Variants of a minibinder against GlnB-like protein 1

The target is nitrogen fixation nifHD2 region GlnB-like protein 1 from Methanosarcina barkeri.

Target sequence: MKMVRAILRPEWTEEVTDGLAEAGYYSLTKINVFGRGKQKGITVGDVHYDELAKTMIMMAVEDEAVDKVIKIISGKAYTGNMGDGKIFVNTIEAAYTISSGEKGL

Starting binder: NEEEENKILTPGEIEEVKARKAELDAEFQRFKAVYIERERRIYELAEASDSPAAVAEIRRLKVAKAKTFAVARALLAQSRHAFRMLRNQ

A model of the two together, with the target as the first chain:
């Protein structure tokens, strides 16, 4: 079991989640975040912003699904411009379904 | 709407929805490409100059970029509606 966390441009988050749903990956969590990446922020008029609004998508998937999920996210999120985001993958030690009390996804 | 998404379609209607979805997806990608190019141009101008003319052009491009995004988002929502219609068959 793996946790996939993708930090994405807000503009293309819906395209990403739609692409995941079309491939059968409907279950996910979206979180509004602010990040300071390799980009030095942005200046608007006289005001400089060090942090940029992003959306994080969090998904728990089986090991076999990871490569497909990453390909969908990357393909939909790609622009080629600075600030396209990043995907993190972690092992999940255990997962529990609250309604049933069952272990696993 | 949800009621329309649950409608049972004839085989001919299914093919029409599929064709419409493909058109929406293609048009979405065209507007997305324009958005991305305007963003690239904004970064290029910001890196090259802080002149009043460059600042004014960046502001103009930001407005144009936002309008392009609104159209792209509307196309995506229509594509999602079409997908849900097909899924419910």
């Amino acid at each position: 079991m793996k946790m996939v966390r993708a930090i994405l441009r807000p503009e293309w988050t819906e395209e990403v989640t739609d692409g995941l749903a079309e491939a059968g990956y409907y279950s996910l969590t979206k979180i509004n975040v602010f990040g300071r990446g390799k980009q030095k922020g942005i200046t608007v008029g006289d005001v400089h912003y060090d942090e940029l609004a992003k959306t994080m998508i969090m998904m728990a998937v089986e090991d076999e699904a990871v490569d497909k999920v990453i390909k969908i996210i990357s393909g939909k999120a790609y622009t080629g411009n600075m600030g396209d985001g990043k995907i993190f993958v972690n092992t999940i030690e255990a997962a529990y379904t609250i309604s049933s009390g069952e272990k696993g996804l | 709407n949800e009621e329309e998404e649950n409608k049972i379609l004839t085989p001919g209607e299914i093919e029409e929805v599929k064709a419409r979805k493909a058109e929406l997806d293609a048009e979405f990608q065209r507007f997305k490409a324009v958005y991305i190019e305007r963003e690239r141009r904004i970064y290029e101008l910001a890196e090259a100059s802080d002149s009043p003319a460059a600042v004014a052009e960046i502001r103009r491009l930001k407005v144009a970029k936002a309008k392009t995004f609104a159209v792209a988002r509307a196309l995506l929502a229509q594509s999602r509606h079409a997908f849900r219609m097909l899924r419910n068959q």

All structures and outcomes here are computed predictions, untested by experiment.

1. What does I36N do in the binder's second helix? It ranks level with the starting design, which remains the incumbent. Asparagine keeps isoleucine's contacts with target T79 and N81 and adds a hydrogen bond to target W12. Binder Y35 and E39 lose hydrogen bonds, so gains and losses may cancel.

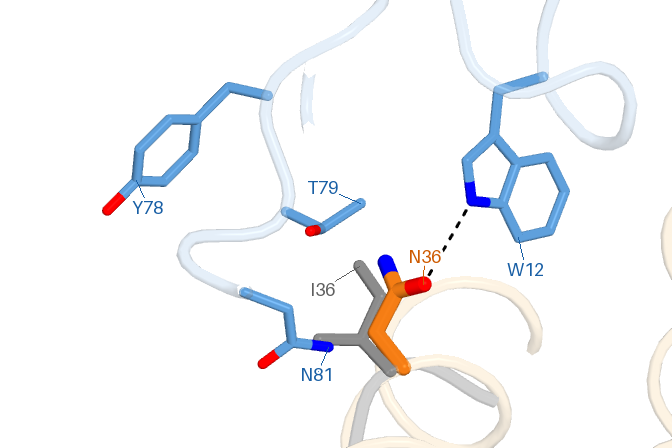
I36N near target W12, T79 and N81, with the old side chain gray, the new orange and target residues blue. In every panel, a dashed line is a polar contact in that particular model; a bond that most other predictions lack is treated as absent in the text.

2. How does K32V/F83R fare? It ranks far lower. Binder K32 lies against target W12 and pairs with target E15, while binder F83, in the third helix, rests on target E22. The variant cannot be docked reliably, so its contacts are unknown and neither mutation can be singled out.

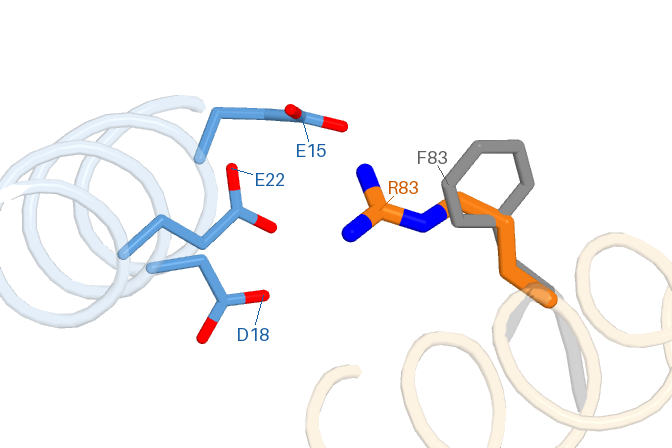
F83R near target E15, D18 and E22, with the old binder overlaid on the new pose.

3. Does Q29H, in the second helix, matter? It is predicted to be harmless, but is not kept. Glutamine's hydrogen bond to target E15 gives way to a glancing contact, suggesting that this bond is dispensable.

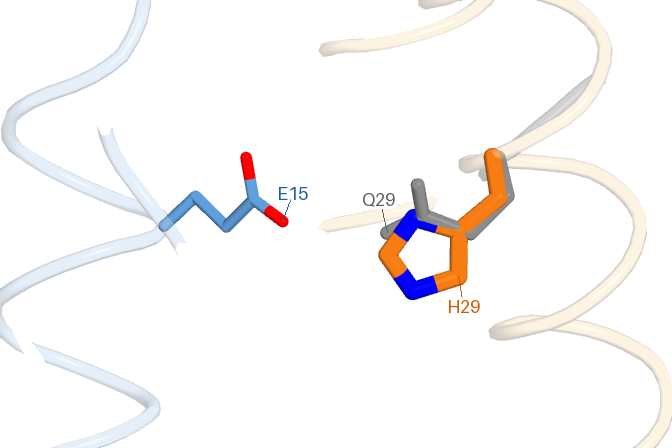
Q29H beside target E15.

4. What about D50S/K67E, in a loop and the third helix? This design ranks higher and becomes the incumbent. Neither position holds a lasting contact with the target, before or after. Binder F83 newly meets target A21, but that also happens in design 3 without benefit, so the contacts leave the gain unexplained.

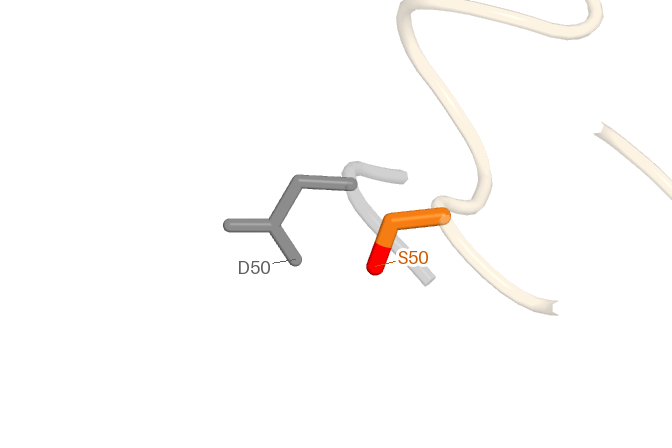
D50S, with no target residue close enough to draw.

5. How does G12E/R38L/L76R compare? The calculation disfavors it. Only binder position 76, in the third helix, touches the target. Leucine lies against target E14 and E15; arginine keeps those contacts and adds salt bridges to target D18 and E22. Burying a charge may cost more than the bridges repay, though the other mutations could contribute.

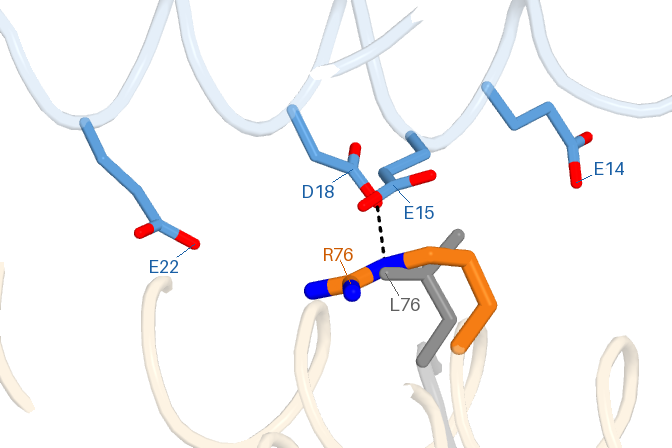
L76R among target E14, E15, D18 and E22.

6. What comes of F69L/S79T, both in the third helix? The ranking hardly moves, and the incumbent stays. Leucine covers target E11 and W12 as phenylalanine does, so a ring seems unnecessary there. Threonine, like serine, only grazes target E22.

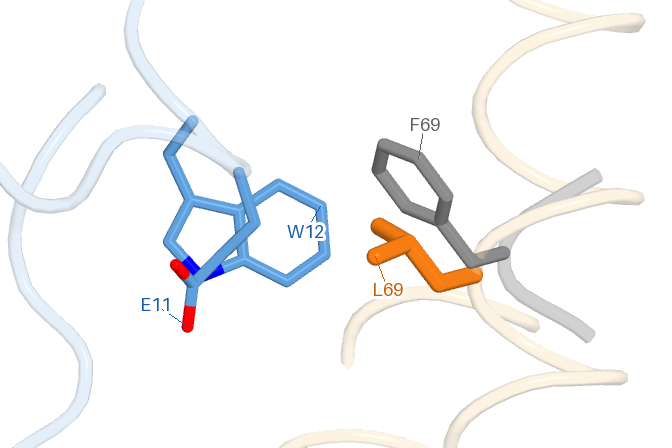
F69L beside target E11 and W12.

7. And D25K/F69L/R73K? It is predicted to strengthen binding, and all three mutations are carried forward. In the second helix, lysine replaces an unengaged aspartate and forms a salt bridge with target E22. Binder L69 preserves the packing, while binder K73 gives up arginine's bridge to target E14 and just brushes target E11. More positive charge plausibly suits this acidic helix of the target, but no mutation is tested alone.

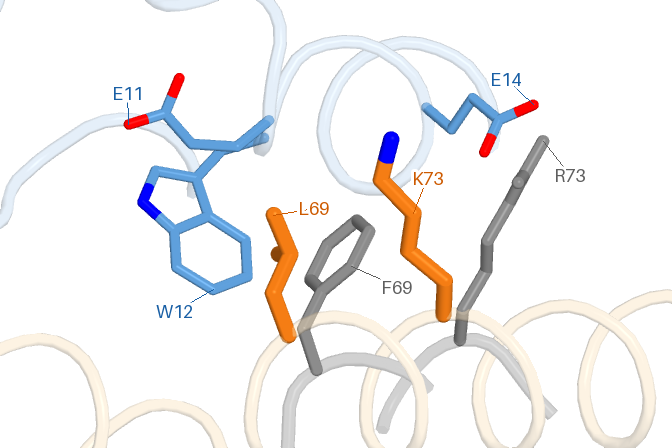
F69L/R73K near target E11, W12 and E14.

8. Does Y43Q/R59N shift the ranking? Hardly, so it is set aside. In the second helix, glutamine loses tyrosine's hydrogen bond to target Q39 and its contact with target N81. Binder E39 loses its bonds to target R9 and N81 but escapes the like charge of target E11, perhaps compensating. Binder position 59 is unengaged either way.

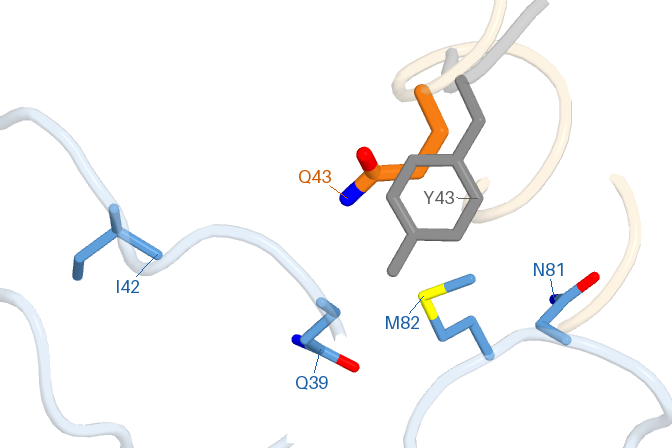
Y43Q near target Q39, I42, N81 and M82.

9. What happens with F83K alone? It is predicted to weaken binding greatly. Lysine forms a salt bridge with target E22, where the ring formerly rests, but binder K21 loses its own bridge to that residue. The glutamate's nonpolar stem apparently benefits more from a broad hydrophobic cover than its tip does from a different charged partner.

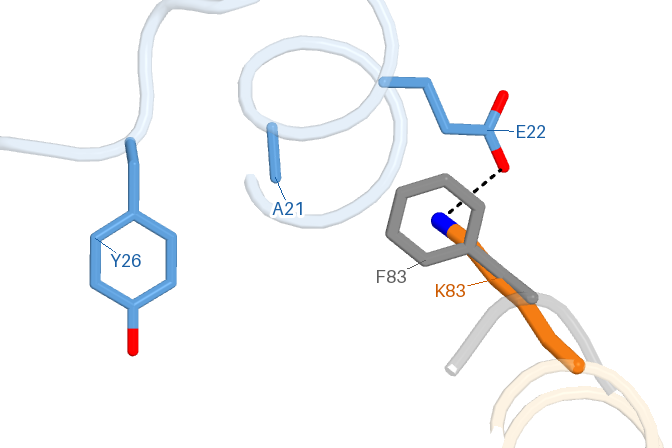
F83K near target A21, E22 and Y26.

10. Where does Y43I/L76R/S79I land? It ranks lower than the incumbent. Binder I43 still touches target N81 but cannot make tyrosine's hydrogen bond, and binder I79 merely skims target E22. Binder R76 bridges to target D18, while binder R80 stops packing there and binder K21 loses target E22. As in design 5, replacing the leucine is a plausible but unisolated cause.

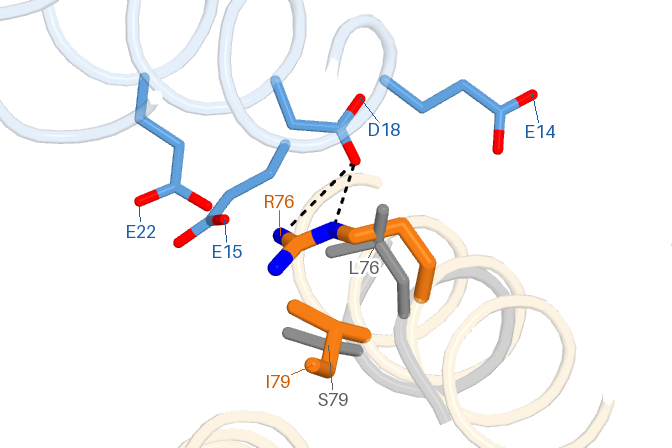
L76R/S79I near target E14, E15, D18 and E22.

11. What is the effect of I36Q/F83Q? The calculation strongly disfavors it. Polar amides replace hydrophobic side chains that sit on target T79 and E22, and no dependable model of the complex emerges. Designs 1 and 9 make the lost phenylalanine the likelier cause, without clearing I36Q.

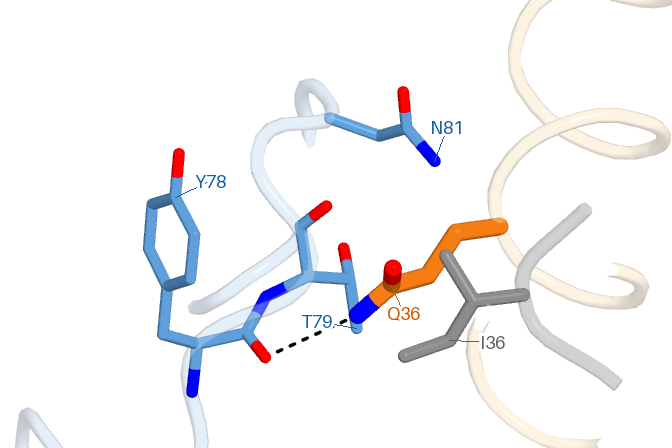
I36Q near target Y78, T79 and N81.

12. How about L69F/L76K/F83K, all in the third helix? The combination is predicted to be very harmful. Binder F69 packs as leucine does, and binder K76 bridges to target E15 and D18. However, binder K21, K25 and position 83 all lose hold of target E22. F83K alone already produces a large drop and may account for this one.

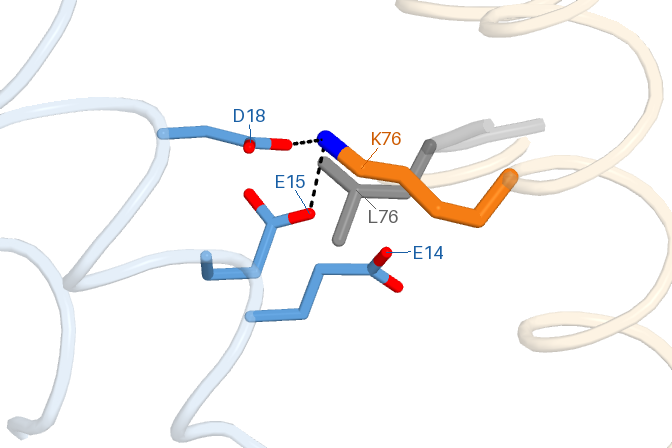
L76K beside target E14, E15 and D18.

13. What does K65M, in the third helix, do? It is predicted to be helpful and gives the new incumbent. Neither lysine nor methionine steadily touches the target, so direct contacts offer no explanation. An effect on the binder's own helical packing is possible.

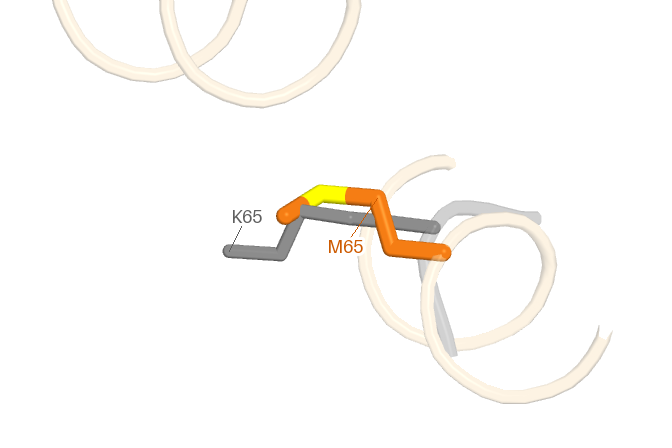
K65M, with no target residue near enough to show.

14. How does Y43E rank? Slightly lower, so tyrosine stays. In the incumbent its ring nestles among target I42, Y49, N81 and M82, whereas glutamate only just reaches target Q39. A carboxylate probably suits this largely nonpolar patch less well. Binder I58 and R59 also lose their contacts with target V44 and D46.

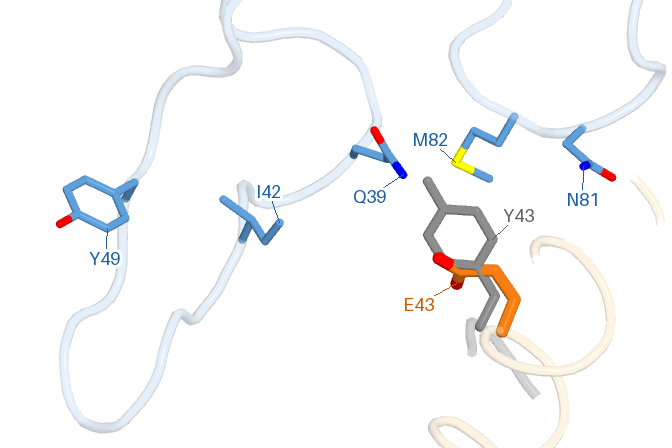
Y43E near target Q39, I42, Y49, N81 and M82.

15. Does K25E/K62F make a difference? The calculation has no real preference, and the incumbent stands. Binder position 25 trades its salt bridge with target E22 for a like-charge encounter. In the third helix, phenylalanine keeps lysine's contact with target Y49 and adds target V47. Either the extra packing offsets the repulsion, or that bridge matters little.

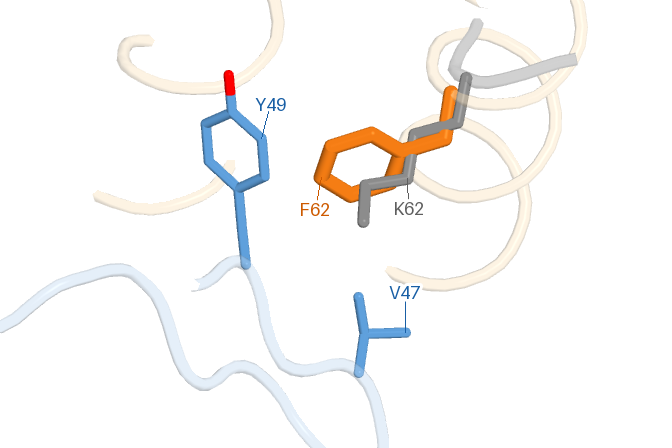
K62F beside target V47 and Y49.

16. What follows from I58A/L69K, in the third helix? Binding is predicted to weaken. Alanine still touches target V44 and adds target V47, while lysine retains target E11 but loses target W12. Both leucine and phenylalanine reach that tryptophan, so losing their hydrophobic cover may be the cost, though I58A could share the blame.

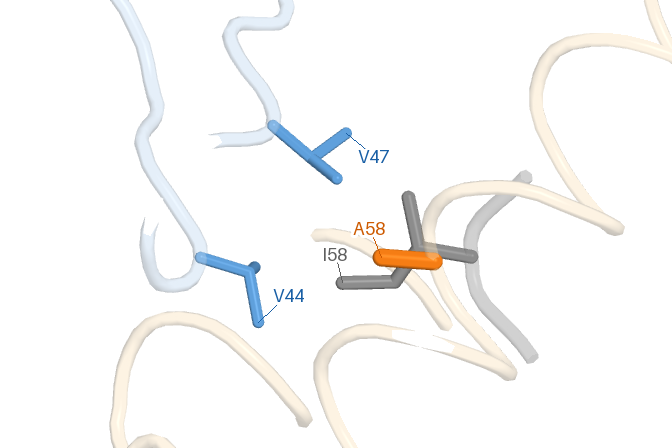
I58A beside target V44 and V47.

17. How does the calculation treat K32E/I36H/Y43R, all in the second helix? It ranks the design far lower and finds no trustworthy placement on the target. The original residues touch target W12, E15, T79 and N81, among others. Reversing the charge facing target E15 is a likely liability, but, as in design 2, binder K32 does not change alone.

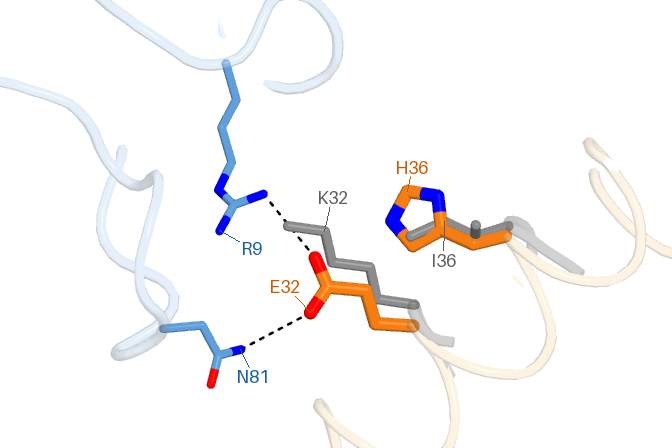
K32E/I36H near target R9 and N81, with the old binder overlaid on the new pose.

18. What about K25Y/Y43F/A46V, in the same helix? It is predicted to be neutral and is not adopted. Binder Y25 exchanges the bridge to target E22 for hydrogen bonds to target E15 and K76. Binder F43 keeps target N81 and M82, and binder V46 settles against target V44, which binder I58 releases. These look like even trades.

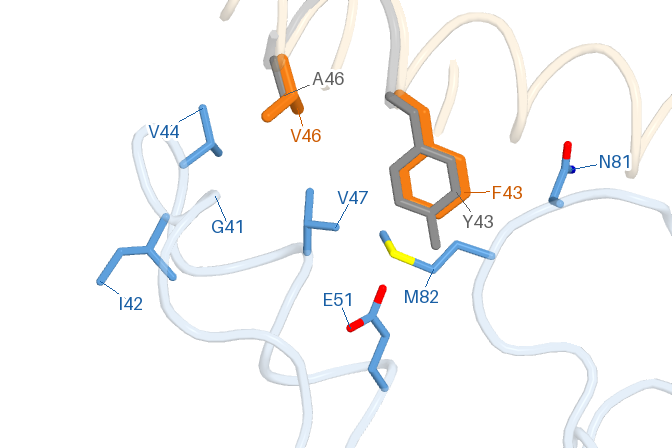
Y43F/A46V near target I42, V44, V47, N81 and M82.

The best overall is design 13, which carries D25K/D50S/K65M/K67E/F69L/R73K and ranks far higher than the start.

Its sequence: NEEEENKILTPGEIEEVKARKAELKAEFQRFKAVYIERERRIYELAEASSSPAAVAEIRRLKVAMAETLAVAKALLAQSRHAFRMLRNQ

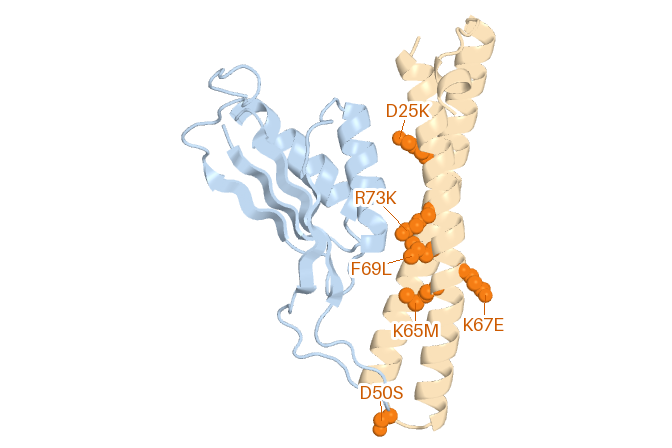
The final complex, with the target pale blue, the binder pale orange and side chains that differ from the start as orange spheres.

What, then, does this target want from a binder? The predictions favor hydrophobic cover along its acidic helix, flanked by positive charges. Binder F28, Y35 and L69 surround target W12, with leucine or phenylalanine serving at position 69. Binder L76 lies across target E14 and E15, and binder F83, the position with the clearest single-mutation evidence, covers target E22. Salt bridges run from binder K32 to target E15, binder R80 to target D18, and binder K21 and K25 to target E22, although position 25 appears flexible.

Along the target's loops, binder position 36 accepts isoleucine or asparagine. Binder position 43 packs well as an aromatic residue, though glutamine is tolerated in one combination. K65M and the pair D50S/K67E are also favored, despite making no steady target contact.

The predictions argue against lysine at binder position 83 and, less directly, against removing binder K32 or placing charges at binder positions 69 and 76. On this acidic surface, every design that trades one of the binder's hydrophobic side chains for a new salt bridge ranks lower.